Designing a nanobody against UPF0250 protein CMQ20_11345

The target was UPF0250 protein CMQ20_11345, from Gammaproteobacteria. Its site spanned strands, a helical face and neighbouring loops, mixing hydrophobic side chains with lysines. All structures and effects on binding described here came from computation, not experiment.

Target sequence: MLFKAVRWRPPRNLALCGWRSDVKEPKIQFPCDYPIKVIGESRPDFRDEVISIVRRFDPTIALDKLKEKPSSKGKYSSITVMLWATGEPQVMELFEELKKCTGVRLVL

Starting nanobody: QVQLVESGGGVVQPGRSLRLSCAASGSTSRVFLMGWYRQAPGKQRELVASIAFPIGEKNYADSVKGRFTISRDNSKNTMYLQMNSLKPEDTAVYYCYAEQWRAGSDNSFYENDYWGQGTQVTVSS

Folding the sequences together gives this model.
Amino acid sequence: MLFKAVRWRPPRNLALCGWRSDVKEPKIQFPCDYPIKVIGESRPDFRDEVISIVRRFDPTIALDKLKEKPSSKGKYSSITVMLWATGEPQVMELFEELKKCTGVRLVL
Amino acid sequence: QVQLVESGGGVVQPGRSLRLSCAASGSTSRVFLMGWYRQAPGKQRELVASIAFPIGEKNYADSVKGRFTISRDNSKNTMYLQMNSLKPEDTAVYYCYAEQWRAGSDNSFYENDYWGQGTQVTVSS
């Protein structure tokens, strides 16, 4: 008897980037989970396009690291992605690629 | 919990400037977004400007681009909104806003929103 061969993947715990207000020049300790918010025009393939772009910069990205919610009476969607960030250059390049995506209004 | 306290509002003539301040205190780790919203009487609250931590990406509403500047002073844990060339349509209560993220026990994540009490800005001749 074959149990379902579900590819078991343990959940990756979030290790959110920190910012401490009690240090004069706070530094990000990479690697960490970095929240990126993408706001764009609502459409059926919006989430898939965003995750496709993010995957080029974070191959470990999965759907449990992404949340989508409607904004502005359904005209816009907001996607938050927990990027596994390895450095500022990676994050900045991803910002630029997301801004090029059709229908994207803001990347935060 | 994050507490936000705004200051710097007032009454000014058109064409003048104001600088709003928002001091953040409490458990401010993992605050990844701060910003300013405004609400005029009878209107919906609208985003004015935002700044994302840690990289400092800034965004502005079209109506304020070129006139307003958002900034952050890390040493004071304080965000500012410099408002130049003020117009009567900028009259509103201005609210400081912050988003904080934390991990859940099931590897999910939560976002918490925090708002200040608001500061009145009135631009009139």

Residues were numbered sequentially along each chain, without an antibody scheme. Initially, the binder's CDR1 lay against target L16, P35 and L108, CDR2 reached target Y34 and the helical face around F95, and CDR3 covered target L14, K37, T80 and M82. Each step made substitutions in the baseline, the best binder design up to that point.

Step 1. R30K/F109P changed an arginine resting on target L16 and a CDR3 phenylalanine that contacted target L14, K65, K67, T80 and M82, with a backbone hydrogen bond to K67. Predicted binding was reduced, and the variant could not be placed reliably on the target. Proline lacks both an aromatic ring and a backbone NH, making F109P the likelier cause, although it was not tested alone.

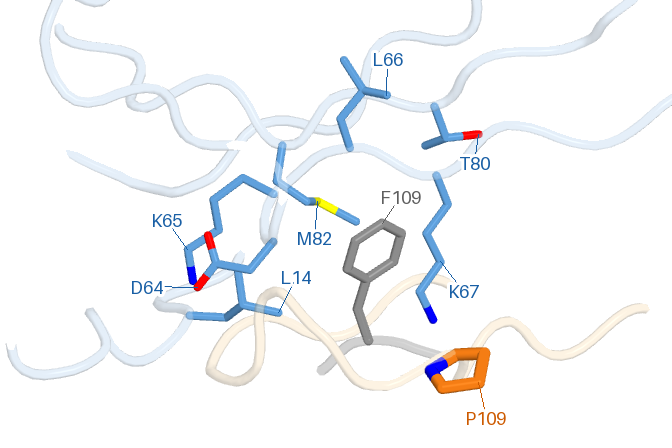
F109P laid onto the earlier pose near target L14, K67 and M82, with the old side chain gray, the new one orange and target residues blue. Only one of the repeated predictions is pictured each time, with dashes for its possible hydrogen bonds; a bond that most other predictions lack is treated as absent in the text.

Step 2. In CDR2, S50D/N59L replaced a serine that grazed target L108 and an asparagine lying against target L106 and L108. The pair reduced predicted binding. No dependable pose emerged, so contacts could not explain the result, though a carboxylate beside leucine may have been costly to desolvate.

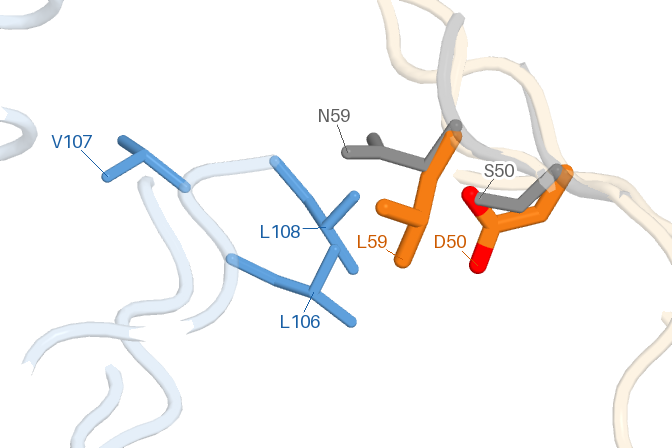
S50D/N59L laid onto the earlier pose beside target L106, V107 and L108.

Step 3. E57I altered a CDR2 glutamate that touched target F95 and formed a salt bridge with target K99. Predicted binding improved, and the variant became the baseline. The isoleucine lay against target M92 and F95. Covering this hydrophobic helical patch apparently outweighed the loss of the salt bridge and some contacts elsewhere.

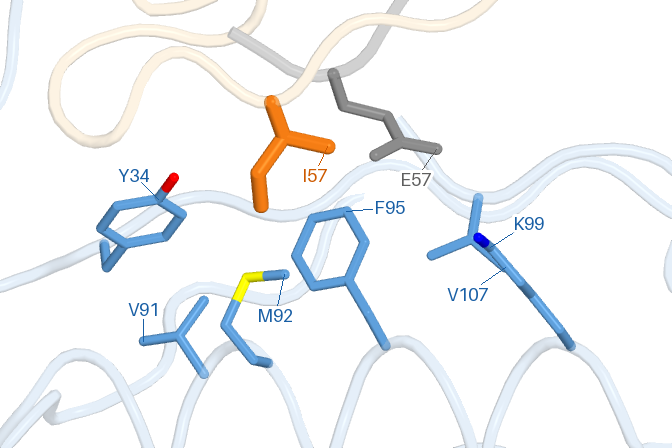
E57I beside target M92, F95 and K99.

Step 4. L33I/W101I exchanged a CDR1 leucine contacting target K37 and L108 and a CDR3 tryptophan contacting target D33, P35 and M82. This improved predicted binding, and both were kept. Binder I33 retained the leucine's partners, while I101 met target L16, P35 and M82. The pose shifted, and binder F109 recovered a backbone hydrogen bond to target K67 that it had lost in step 3. A smaller residue at 101 may have let CDR3 settle, but neither substitution was isolated.

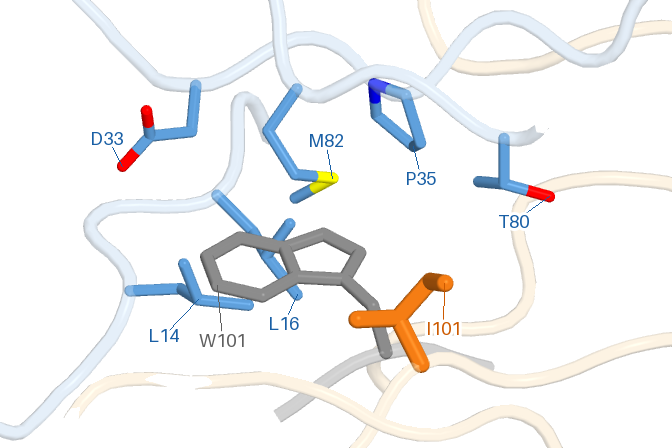
W101I among target L16, D33, P35 and M82.

Step 5. A103P/Y110R involved CDR3 residues that only brushed target L14 and K67, respectively. Predicted binding was essentially unchanged, so the baseline stood. The proline still skimmed target L14 and the arginine found no lasting partner, suggesting that little was at stake in either exchange.

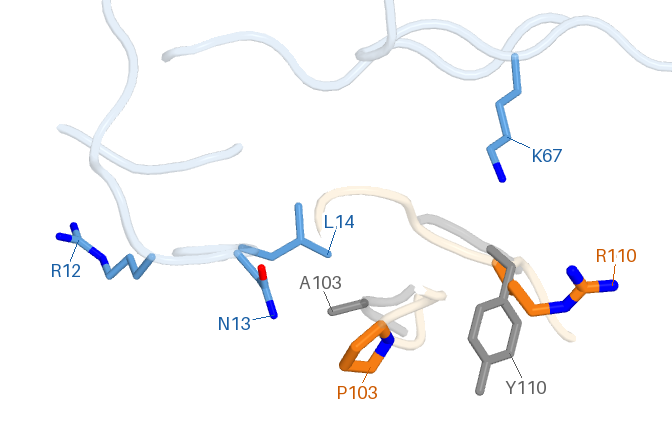
A103P/Y110R near target R12, N13, L14 and K67.

Step 6. I57Y/F109W enlarged the isoleucine on target M92 and F95 and the phenylalanine on target L14, K65, L66, K67, T80 and M82. With predicted binding improved, both entered the baseline. The tryptophan kept the same partners and backbone hydrogen bond. The tyrosine held the hydrophobic patch and added hydrogen bonds to target E96 and K99, while binder A52 and I55 gained helical contacts. A ring with a polar tip plausibly suited this charge-rimmed patch, though the broader tryptophan could also have contributed.

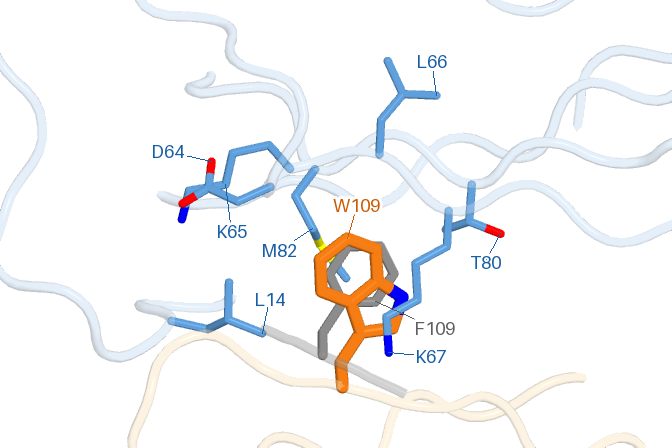
F109W among target L14, K65, L66, K67, T80 and M82.

Step 7. S50R/A103L lengthened two small residues, the serine just reaching target L108 and the alanine just reaching target L14 and L16. Predicted binding was reduced. The arginine now pressed against target L106 and L108, and the leucine against L14 and L16. However, binder L47 left target L106, binder A52 left target F95, and binder F53 lost its backbone hydrogen bond to target Y34. The added bulk may have displaced more useful interactions than it created.

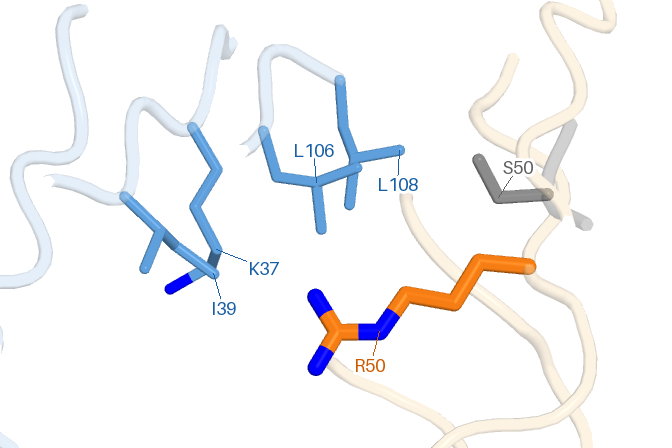
S50R near target K37, I39, L106 and L108.

Step 8. P54L/N107S/N112Y changed a CDR2 proline on target C17, W19, I28 and Y34, a CDR3 asparagine hydrogen-bonded to target R12 and K65, and another asparagine without a stable partner. The combination improved predicted binding and was carried forward. The leucine contacted target C17, W19 and Y34. The serine kept the backbone pairing with target R12 and bonded further to that backbone, while the tyrosine stayed free. Binder F32 also gained target L16, C17 and Y34, so a better-packed hydrophobic cluster was a plausible explanation, although no single substitution could be credited.

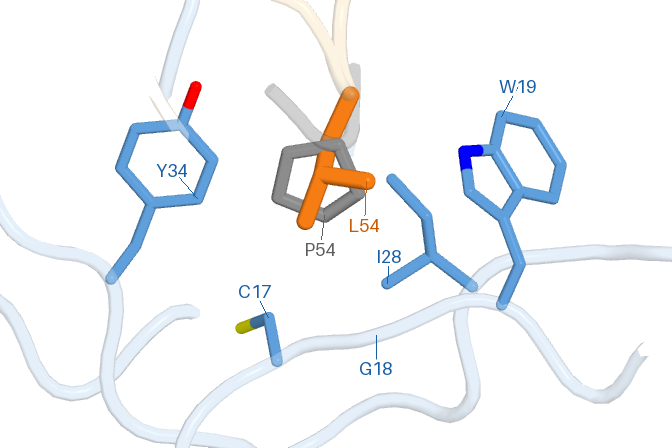
P54L beside target C17, W19, I28 and Y34.

Step 9. K58T/D106P replaced a CDR2 lysine with no persistent target contact and a CDR3 aspartate that made a backbone hydrogen bond to target N13. The result was reduced predicted binding. The threonine scarcely reached target K99, and the proline traded the hydrogen bond for packing against target R12, N13, L14 and D33. Meanwhile, binder F32 lost target L16, C17 and Y34, a cost that may have exceeded the local gain.

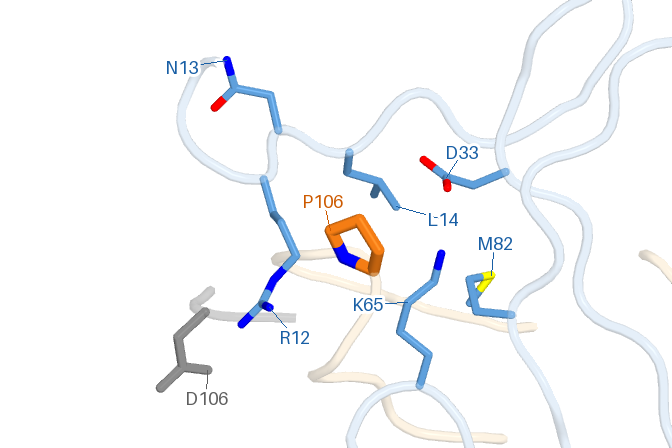
D106P near target R12, N13, L14 and D33, with the old binder laid onto the new pose.

Step 10. R30G/M34L/D106P altered the CDR1 arginine on target L16, a CDR1 methionine outside the interface, and again the aspartate bonded to target N13. Predicted binding was reduced here too. The glycine hardly reached target L16, the leucine remained uninvolved, and the proline met target L14 and D33. Binder F32 lost the same partners as in step 9, pointing toward the shared proline.

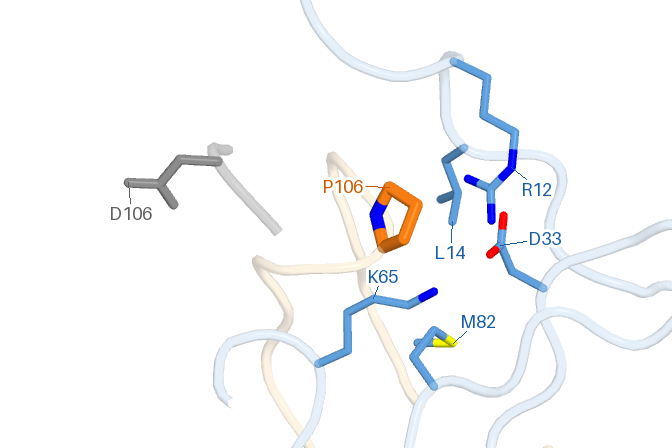
D106P near target R12, L14 and D33, with the old binder superposed on the new pose.

Step 11. L54H/I101L changed the leucine on target C17, W19 and Y34 and the isoleucine on target L16 and P35. Together they reduced predicted binding. The histidine hydrogen-bonded to target W19 and touched I28, but neither it nor binder F32 held target C17 or Y34. Binder L101 kept the isoleucine's partners and added target M82. A polar ring loosening the hydrophobic cluster seemed the likelier cause, though the effects were not separated.

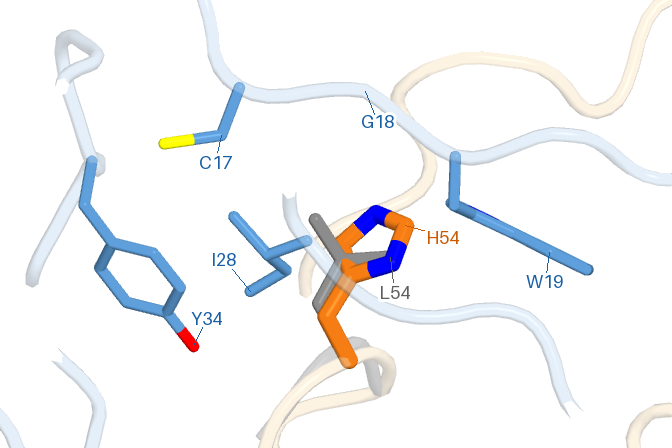
L54H beside target C17, W19, I28 and Y34.

Step 12. D106P alone replaced the aspartate whose backbone bonded to target N13. Predicted binding was reduced. The proline lay on target L14 and D33, the hydrogen bond disappeared, and binder F32 again lost target L16, C17 and Y34. This substitution was therefore sufficient for a loss, perhaps because its constrained backbone changed how the target loop sat against CDR1.

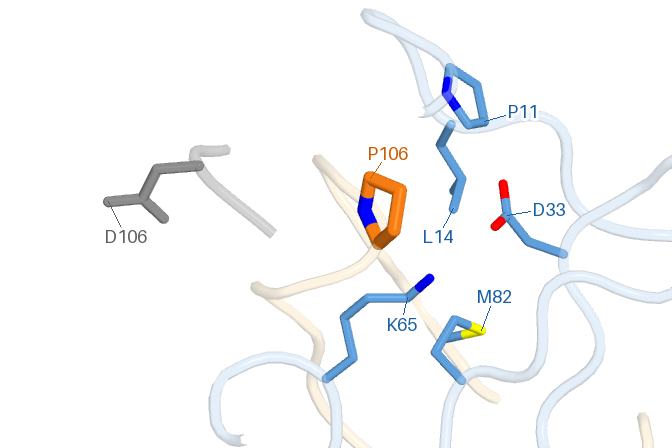
D106P near target P11, L14 and D33, with the old binder overlaid on the new pose.

Step 13. F53R/S105G/D106P changed a CDR2 phenylalanine that by then had no stable contact, a CDR3 serine grazing target N13, and the aspartate bonded to that same residue. Predicted binding was about unchanged, and the baseline was retained. The arginine brushed target W19, and the glycine brushed N13 and L14. This time the proline lay on target P11 and R12, and binder F32 kept its partners. A flexible neighbouring glycine may have accommodated the proline, although a role for F53R could not be excluded.

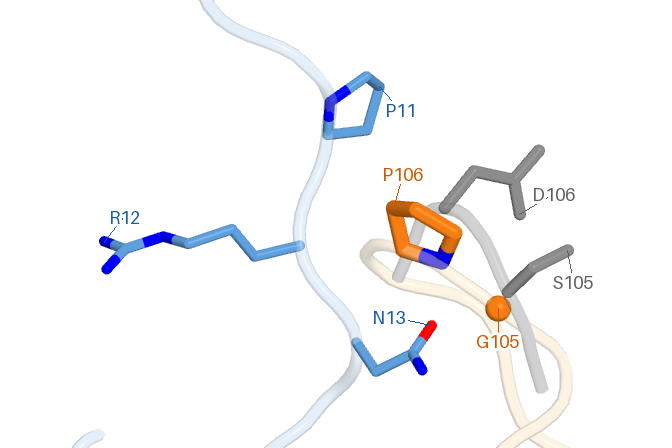
S105G/D106P beside target P11, R12 and N13.

Step 14. F32L/I33E/Y57K replaced the phenylalanine on target L16, C17, Y34 and P35, the isoleucine on target L108, and the tyrosine on target M92, F95 and E96. Predicted binding was greatly reduced. The leucine kept only target P35, and the lysine kept only F95 while sitting close to the like charge of target K99. The glutamate stayed on target L108 and formed a salt bridge with K73. Lost packing in both patches, together with charge repulsion, probably overwhelmed any benefit from that bridge.

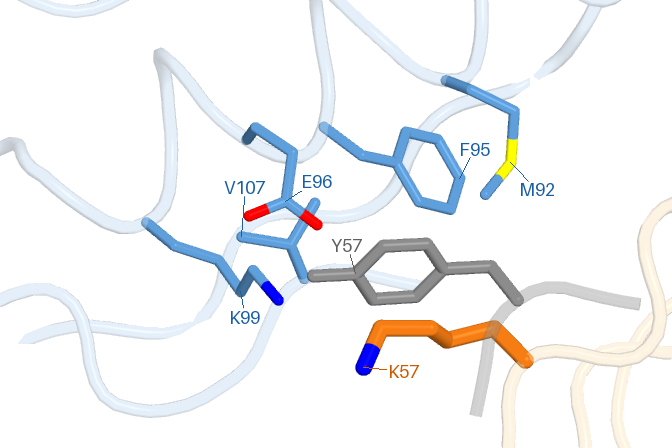
Y57K near target M92, F95, E96 and K99.

Step 15. V31I slightly enlarged a CDR1 valine that had no regular contact with the target. It left predicted binding effectively unchanged and was not adopted. The isoleucine likewise found no partner, which probably explained why the extra carbon mattered so little.

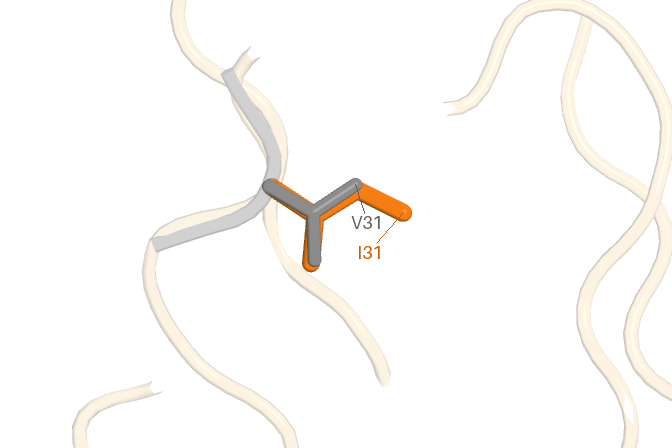
V31I, with no target residue close enough to be drawn.

Step 16. F32L by itself removed the CDR1 ring lying against target L16, C17, Y34 and P35. It reduced predicted binding. Only the contact with target P35 survived, suggesting that hydrophobicity was not enough and that the ring's breadth mattered. The loss was smaller than in step 14, implying that I33E, Y57K or both had added to the penalty there.

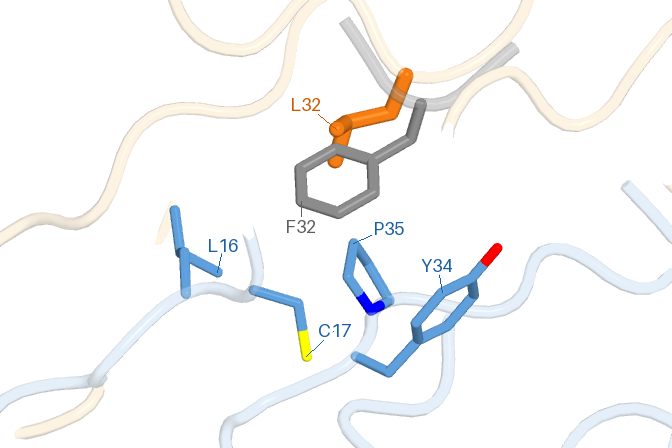
F32L among target L16, C17, Y34 and P35.

The best design overall came from step 8 and carried L33I/P54L/E57Y/W101I/N107S/F109W/N112Y. Its predicted binding was greatly improved over the start, and its interface was modelled with confidence.

Final nanobody: QVQLVESGGGVVQPGRSLRLSCAASGSTSRVFIMGWYRQAPGKQRELVASIAFLIGYKNYADSVKGRFTISRDNSKNTMYLQMNSLKPEDTAVYYCYAEQIRAGSDSSWYEYDYWGQGTQVTVSS

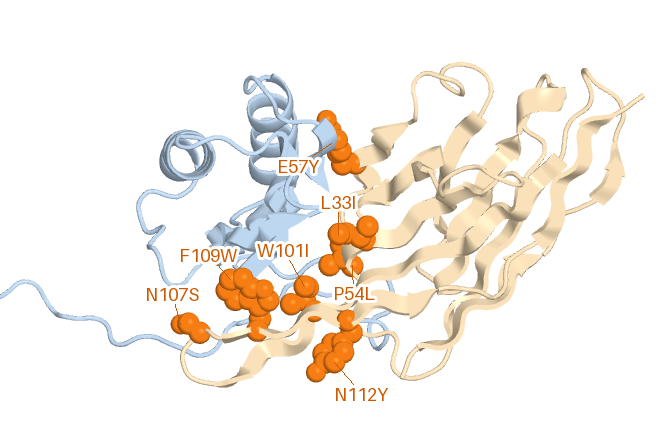
The whole final complex, with the target pale blue, the binder pale orange and side chains that differ from the start as orange spheres.

Taken together, the predictions favored broad hydrophobic coverage with polar contacts at its edges. Around target L16, C17, W19, Y34 and P35, they favored an aromatic ring at binder position 32, accompanied by aliphatic L54 and I101. On the target's helical patch at M92 and F95, they favored an uncharged residue at binder position 57 beside I55: isoleucine helped alone, and tyrosine, which also reached target E96, featured in the best design. Over target L14, K65 to K67, T80 and M82, they favored a large aromatic at binder position 109, with its backbone free to bond to target K67. The preferences at 54, 101 and 109, and for tyrosine at 57, rested on combined substitutions.

Supporting contacts in the best model joined binder I33 to target L108, binder D106 and S107 to target N13 and R12, and binder E99 and E111, which were never varied, to target K37. The predictions argued against shrinking binder F32 or introducing proline alone at 106. Less directly, they discouraged proline at 109, histidine at 54, lysine at 57 and charged residues at 50. Extra local contacts did not improve predicted binding in any variant that lost the packing around binder F32.